The target is an SCP2 sterol-binding domain-containing protein from the Asgard group.

Target sequence: MVKYMTDDWAKEYCKTLNSSEAYAKAGETWEGDFIFEIKFEDGSTRQLYMDLWHGKCRKAYQIKDEDITPEFTMSGPYENWVQVAKKELDPIRGMLQGKFKLQGDMAKIMRATKAAVEMVNCIMLVPDTEL

Starting minibinder: MRRRRRRRRRREQIEFLRFIKKRLKEIKRLVKTKKLSRYELRILAFEVYLFAEYAKQVIEELTGDGSPLRIEAVRILEELEEYFEELEEILEED

Co-folded model of the target and the binder:
Amino acid sequence: MVKYMTDDWAKEYCKTLNSSEAYAKAGETWEGDFIFEIKFEDGSTRQLYMDLWHGKCRKAYQIKDEDITPEFTMSGPYENWVQVAKKELDPIRGMLQGKFKLQGDMAKIMRATKAAVEMVNCIMLVPDTEL
Amino acid sequence: MRRRRRRRRRREQIEFLRFIKKRLKEIKRLVKTKKLSRYELRILAFEVYLFAEYAKQVIEELTGDGSPLRIEAVRILEELEEYFEELEEILEED
Repeated sequence: MVKYMTDDWAKEYCKTLNSSEAYAKAGETWEGDFIFEIKFEDGSTRQLYMDLWHGKCRKAYQIKDEDITPEFTMSGPYENWVQVAKKELDPIRGMLQGKFKLQGDMAKIMRATKAAVEMVNCIMLVPDTEL
Repeated sequence: MRRRRRRRRRREQIEFLRFIKKRLKEIKRLVKTKKLSRYELRILAFEVYLFAEYAKQVIEELTGDGSPLRIEAVRILEELEEYFEELEEILEED
């Protein structure tokens, strides 16, 4: 079991992306890194970094002492992330409803919609996740 | 130097807004004429959402500017938001 949205979970998410044929195809030409930002009720945040390149995740981890400006950040309250893990909230629908905010150059990602969809679909596919 | 970068950025914004207008017409056509799966509808709805977010970025960048570009971005955003509500209703069907 891996605790949700931790450093260990980021590594399992990276493996999950690398085993996804759907993501490999949809993200085949994608070049750019991504941060999942988790906002906690006490005002603190956690950032999970993913290095995404040509349909693969080359590395992923929790950012601790680095200043990284990624191509994109998907941000939201921990409770909303938990609803995704429970399959109670489709992460795409979550973005449509304003439960997650996407930041970055929209001109780039609006031409890679399928890659973004398949990337966030993999959140729900990470095995043995402890909430 | 700053004027040259600003003119290139404005040209890019004009081009992307034109792309959005053209693509939105195609999305509306696909939704009306084809039997799309819920997965395909999710992708199109997300595309419309991303277009709206881009339009918002253009409007924000040009706040306080009465330029034709800002006015066009506002009109496009209004159309995108209106259509987005229509797509949400379709996705809620069942």

All structures and outcomes here are computed, and none has been tested at the bench.

The first mutant makes two swaps in the binder's second helix: phenylalanine in place of Tyr39, which hydrogen-bonds to target Glu118, and tryptophan in place of Ile43, which rests on target Lys114 and Val117. It comes out behind the start in the prediction. Phe39, lacking the hydroxyl, has no steady contact, while Trp43 finds only the same partners with far more bulk. Either could be responsible, and the start remains the working design.

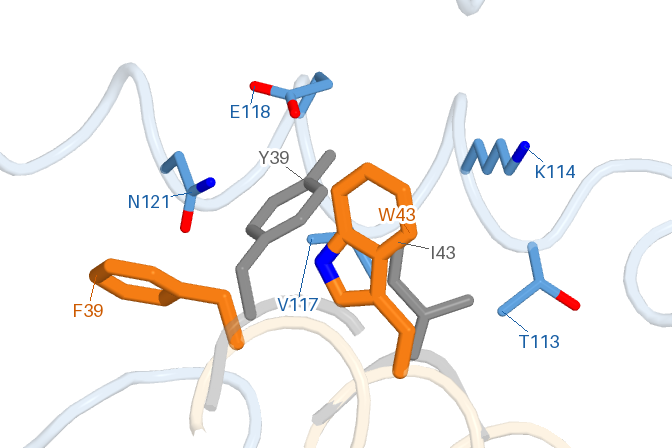
Phe39 and Trp43 near target Lys114, Val117 and Glu118, with old side chains gray, new ones orange and target residues blue. In every panel, a dashed line is a polar contact in that particular model; the text follows the consensus of the predictions, so the two can differ.

Next is tyrosine in place of Leu50, a second-helix residue lying against target Ile109 and Met110. The modelled interaction gets much weaker, so leucine stays. Tyr50 meets target Leu102, Met106 and Met110, and the binder's Ile20 and Glu53 lose their packing. A polar hydroxyl is probably costly in such a greasy patch.

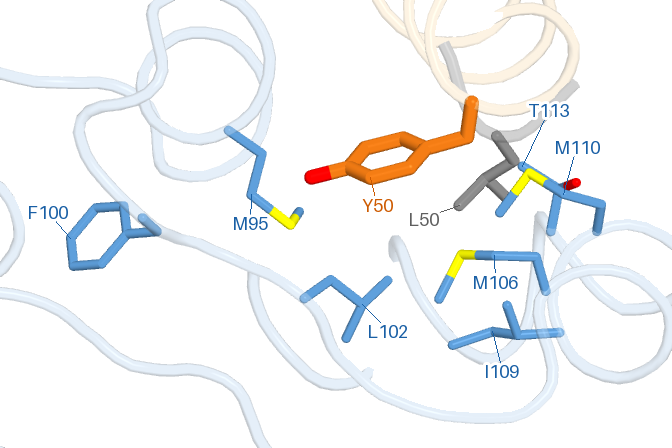
Tyrosine in place of Leu50, among target Leu102, Met106, Ile109 and Met110.

In the third helix, tyrosine goes in place of Phe84, which leans on target Leu96. The prediction hardly moves. Tyr84 only grazes Leu96, while binder Glu88 gains a salt bridge to target Arg93 and a hydrogen bond to Gln97, perhaps in compensation. Phe84 is retained.

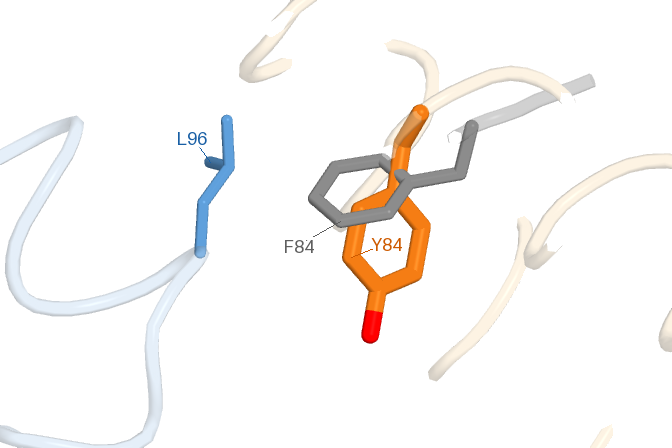
Tyrosine in place of Phe84, beside target Leu96.

Back on the second helix, leucine goes in place of Arg42, which forms a salt bridge with target Asp90 and a hydrogen bond with Asn121. This is a better predicted binder and becomes the working design. Leu42 settles against target Ile92 and Arg93, binder Tyr39 switches from Glu118 to Asn121, and binder Phe46 reaches Leu96. Leucine may fit here more easily than arginine's large, charged head, which would sit near the target's own Arg93.

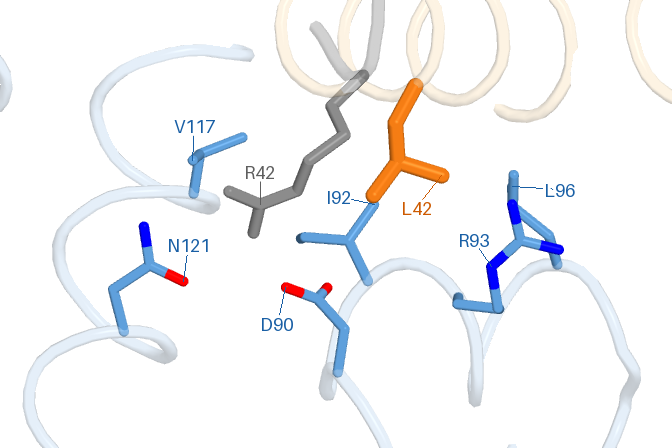
Leucine in place of Arg42, near target Asp90, Ile92, Arg93 and Asn121.

Two aromatics then change together. Serine goes in place of first-helix Phe16, which covers target Ala107, Met110 and Arg111, and leucine in place of second-helix Phe46, which contacts target Ile92, Met95, Leu96, Thr113, Ala116 and Val117. The calculation favors the pair, and both join the working design. Ser16 hydrogen-bonds to Arg111, Leu46 keeps all but Ala116 and Val117, and binder Glu47 now touches Thr113. Smaller side chains might let the helices seat more comfortably, but neither swap can be credited alone.

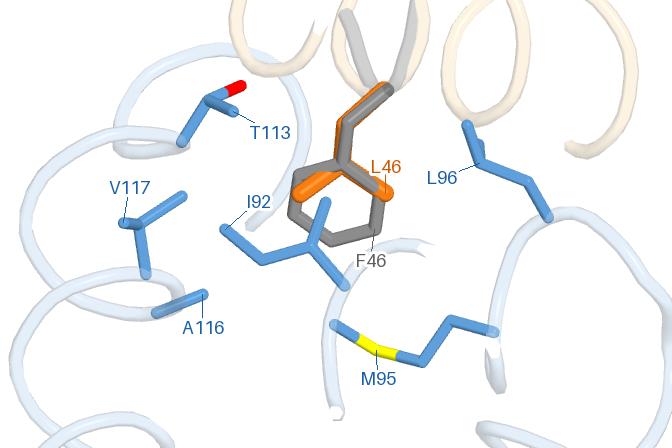
Leucine in place of Phe46, among target Ile92, Met95, Leu96 and Thr113.

Alanine in place of Ser67 alters a binder loop residue with no steady target contact. The predicted effect is negligible. Ala67 is just as uninvolved, which likely explains the result, and it is not kept.

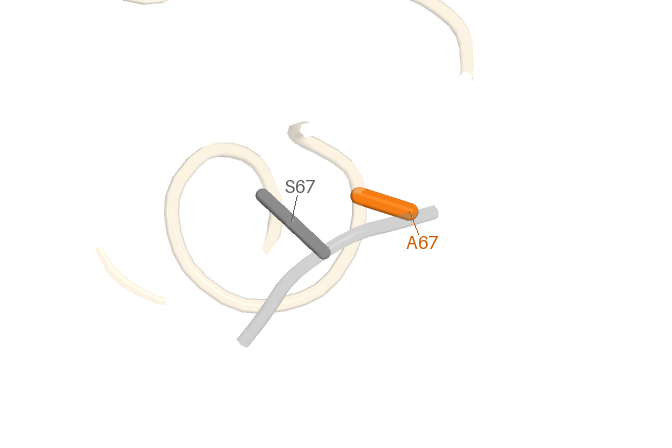
Alanine in place of Ser67, with no target residue close enough to draw.

The next mutant has phenylalanine in place of Leu50, the residue on target Ile109 and Met110, and glutamate in place of Asp65, a loop residue off the interface. It ties with the working design in the prediction and is set aside. Glu65 stays out of contact, while Phe50 adds target Leu102, Met106, Thr113 and Ala116. A ring evidently can fit, which points to the hydroxyl as tyrosine's problem.

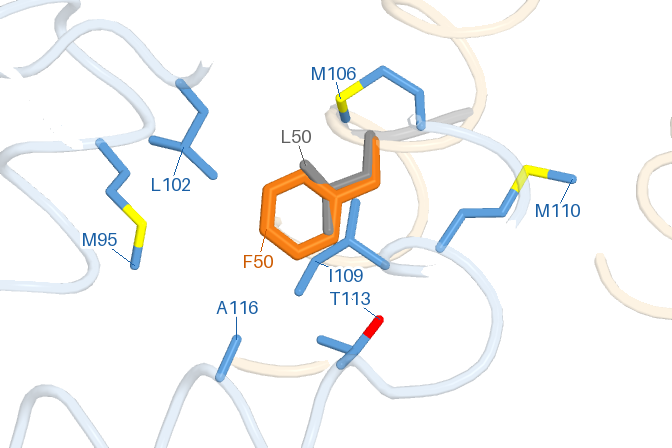
Phenylalanine in place of Leu50, among target Leu102, Met106, Ile109, Met110 and Thr113.

Threonine in place of Ile43, now touching only target Val117, comes with glutamine in place of second-helix Glu53, which lies on target Met106. The modelled interaction is about as strong as before, and neither is adopted. Both keep their partners, suggesting that a smaller branched residue suffices at 43 and that charge is dispensable at 53.

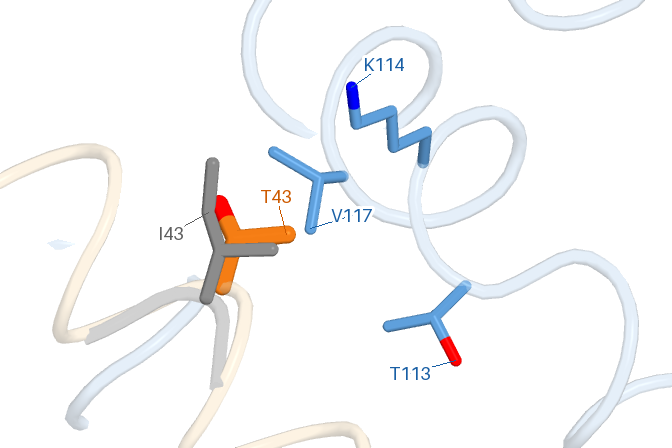
Threonine in place of Ile43, near target Thr113, Lys114 and Val117.

On the first helix, tyrosine goes in place of Phe19, which sits against target Arg111. The calculation has no real preference, so Phe19 stays. Tyr19 makes the same contact, presumably because the ring does the work and this more polar spot can accommodate a hydroxyl.

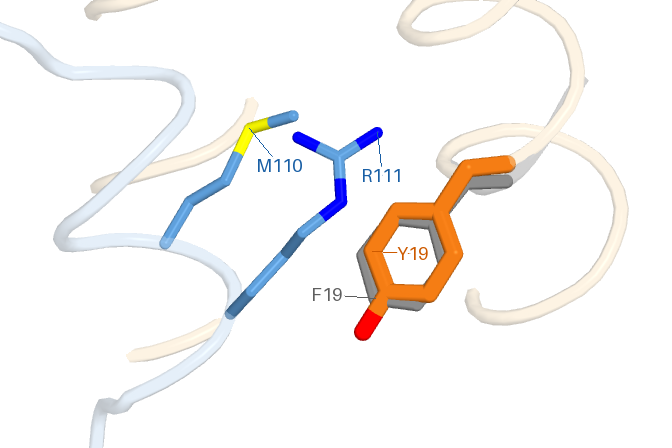
Tyrosine in place of Phe19, near target Met110 and Arg111.

Now phenylalanine goes in place of Leu42, which contacts target Ile92 and Arg93, and tyrosine in place of second-helix Phe51, which contacts target Met110. The mutant falls far behind in the prediction and is dropped. Phe42 merely brushes Ile92, Arg93 and Leu96, while Tyr51 still meets Met110. A rigid ring may fit badly at 42, or a hydroxyl may be unwelcome at 51; this pair cannot separate the two.

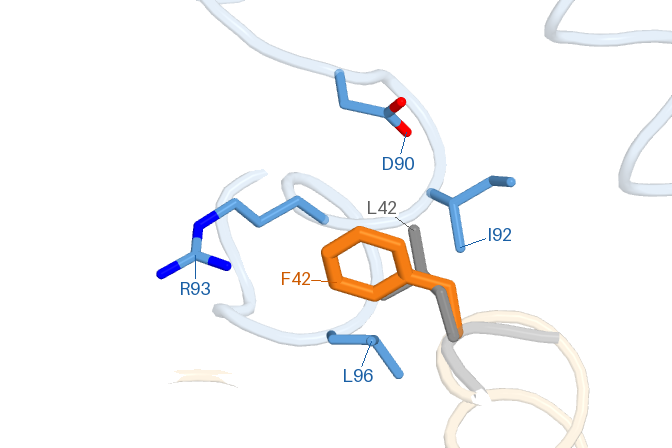
Phenylalanine in place of Leu42, near target Asp90, Ile92, Arg93 and Leu96.

Phenylalanine returns in place of Leu46, which sits among target Ile92, Met95, Leu96 and Thr113, alongside glycine in place of Glu47, another neighbor of Thr113. The predicted effect is neutral, and the working design stands. Phe46 regains target Ala116 and Val117, whereas Gly47 scarcely reaches Thr113. Either hydrophobic residue seems workable at 46, though opposing effects could be cancelling.

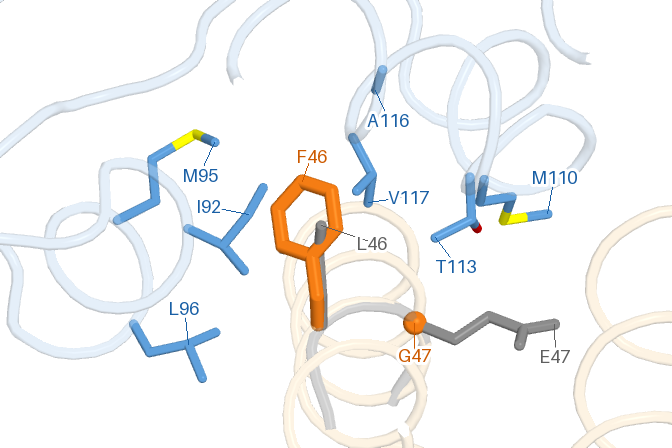
Phe46 and Gly47 near target Ile92, Met95, Leu96, Thr113 and Val117.

Aspartate goes in place of Tyr39, which contacts target Ile92 and hydrogen-bonds to Asn121, and methionine in place of second-helix Tyr49, which rests on target Leu96. Predicted binding is much the same, and both tyrosines stay. Met49 holds on to Leu96, and binder Ala45 joins it there. Asp39 loses the old contacts and lies near the like-charged target Asp90, so the contacts don't explain why there is no penalty.

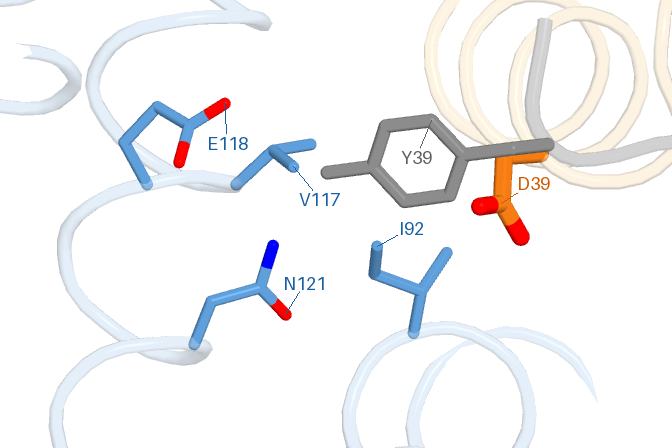
Aspartate in place of Tyr39, near target Ile92, Val117, Glu118 and Asn121.

The third helix gets tryptophan in place of Phe84, on target Leu96, and valine in place of Leu91, which only skims target Arg93. The mutant comes out level in the prediction and is not carried forward. Trp84 keeps Leu96, while Val91 touches target Leu96 and Gln97 and makes a backbone hydrogen bond to Arg93. Extra contacts in this region seem to add little.

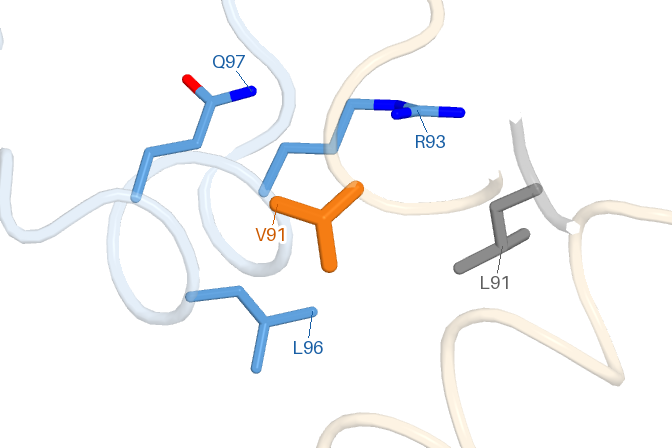
Valine in place of Leu91 near target Arg93, Leu96 and Gln97, with the old binder laid onto the new pose.

Lysine in place of Glu53 reverses the charge beside target Met106. The modelled interaction is essentially unchanged, and glutamate stays. Lys53 also lies on Met106, so the contact probably relies on the side chain's carbon stretch more than its tip.

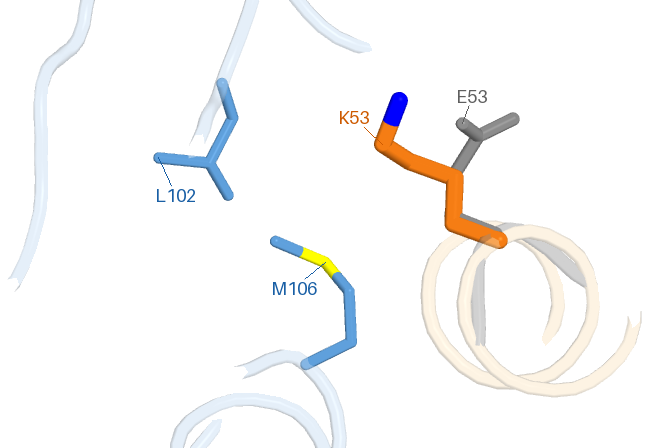
Lysine in place of Glu53, near target Leu102 and Met106.

Histidine in place of Phe51, on target Met110, is paired with asparagine in place of Glu53, on target Met106. The calculation disfavors this mutant, and it is discarded. Both contacts persist, and binder Tyr49 even gains packing and a hydrogen bond at target Met95. A more polar ring and a shorter side chain may cover the methionines less well, though the blame can't be assigned to either.

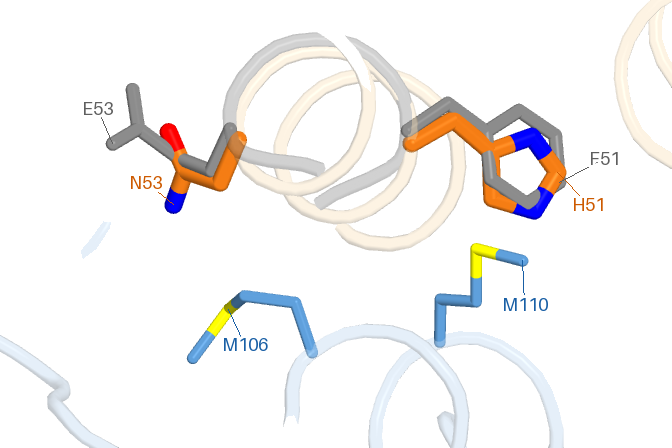
His51 and Asn53 beside target Met106 and Met110.

Lysine goes in place of Leu42, the residue against target Ile92 and Arg93. It is neither a better nor a poorer predicted binder, so leucine is kept. Lys42 touches Arg93 and restores the salt bridge to target Asp90. Since lysine matches leucine, positive charge alone is unlikely to have been arginine's drawback; its bulkier head is a more plausible one.

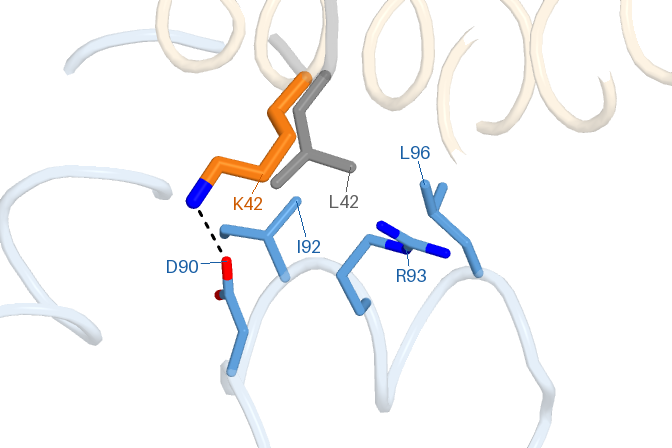
Lysine in place of Leu42, near target Asp90, Ile92 and Arg93.

Proline goes in place of Ser16, which hydrogen-bonds to target Arg111, and lysine in place of second-helix Arg38, which sits near the like-charged target Arg93. The prediction shows no clear difference, and neither is taken up. Pro16 touches target Ala107, Lys38 has no steady contact, and binder Glu15 forms a salt bridge with Arg111. The serine's hydrogen bond appears replaceable.

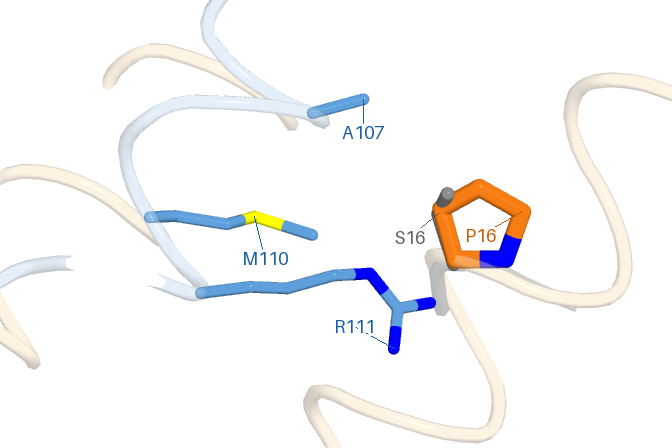
Proline in place of Ser16, near target Ala107, Met110 and Arg111.

Methionine in place of Ile43, on target Val117, is combined with valine in place of Phe84, on target Leu96. The calculation rates it about equal, leaving the working design as it is. Met43 adds target Lys114, while Val84 hardly reaches Leu96. Both positions look tolerant, although a gain and a loss may offset each other.

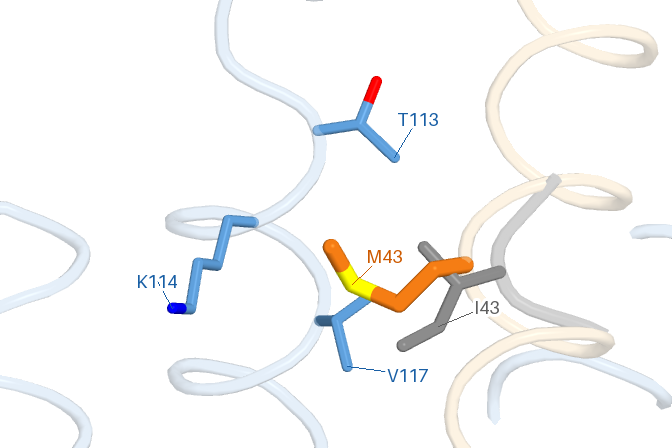
Methionine in place of Ile43, near target Thr113, Lys114 and Val117.

The best design overall carries serine in place of Phe16, leucine in place of Arg42 and leucine in place of Phe46. It is a far better predicted binder than the start, with a confidently modelled interface.

Final sequence: MRRRRRRRRRREQIESLRFIKKRLKEIKRLVKTKKLSRYELLILALEVYLFAEYAKQVIEELTGDGSPLRIEAVRILEELEEYFEELEEILEED

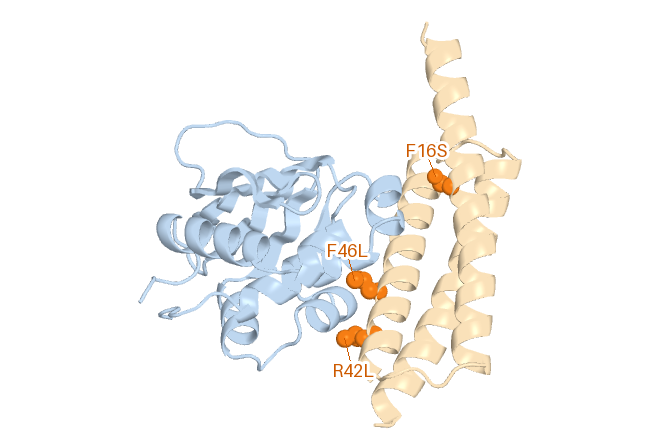
The final complex, with the target pale blue, the binder pale orange and side chains that differ from the start as orange spheres.

The predictions favor a mostly hydrophobic face on the binder's second helix. Position 46 suits leucine or phenylalanine against target Ile92, Met95, Leu96 and Thr113. Position 50 suits the same two against target Ile109 and Met110, and tyrosine there is strongly disfavored. At 42, leucine or lysine is preferred to arginine.

Around target Met106 and Met110, the calculations support keeping binder Phe51 and a long side chain of any charge at 53. Binder Ile20, Tyr54 and Gln57 also cover this patch but were never varied. A small residue works at 16 and an aromatic at 19, near target Arg111, while 39, 49 and 84 appear forgiving. Be wary of tryptophan at 43, phenylalanine at 39 or 42, polar rings at 51 and asparagine at 53, remembering that each was disfavored only as part of a pair.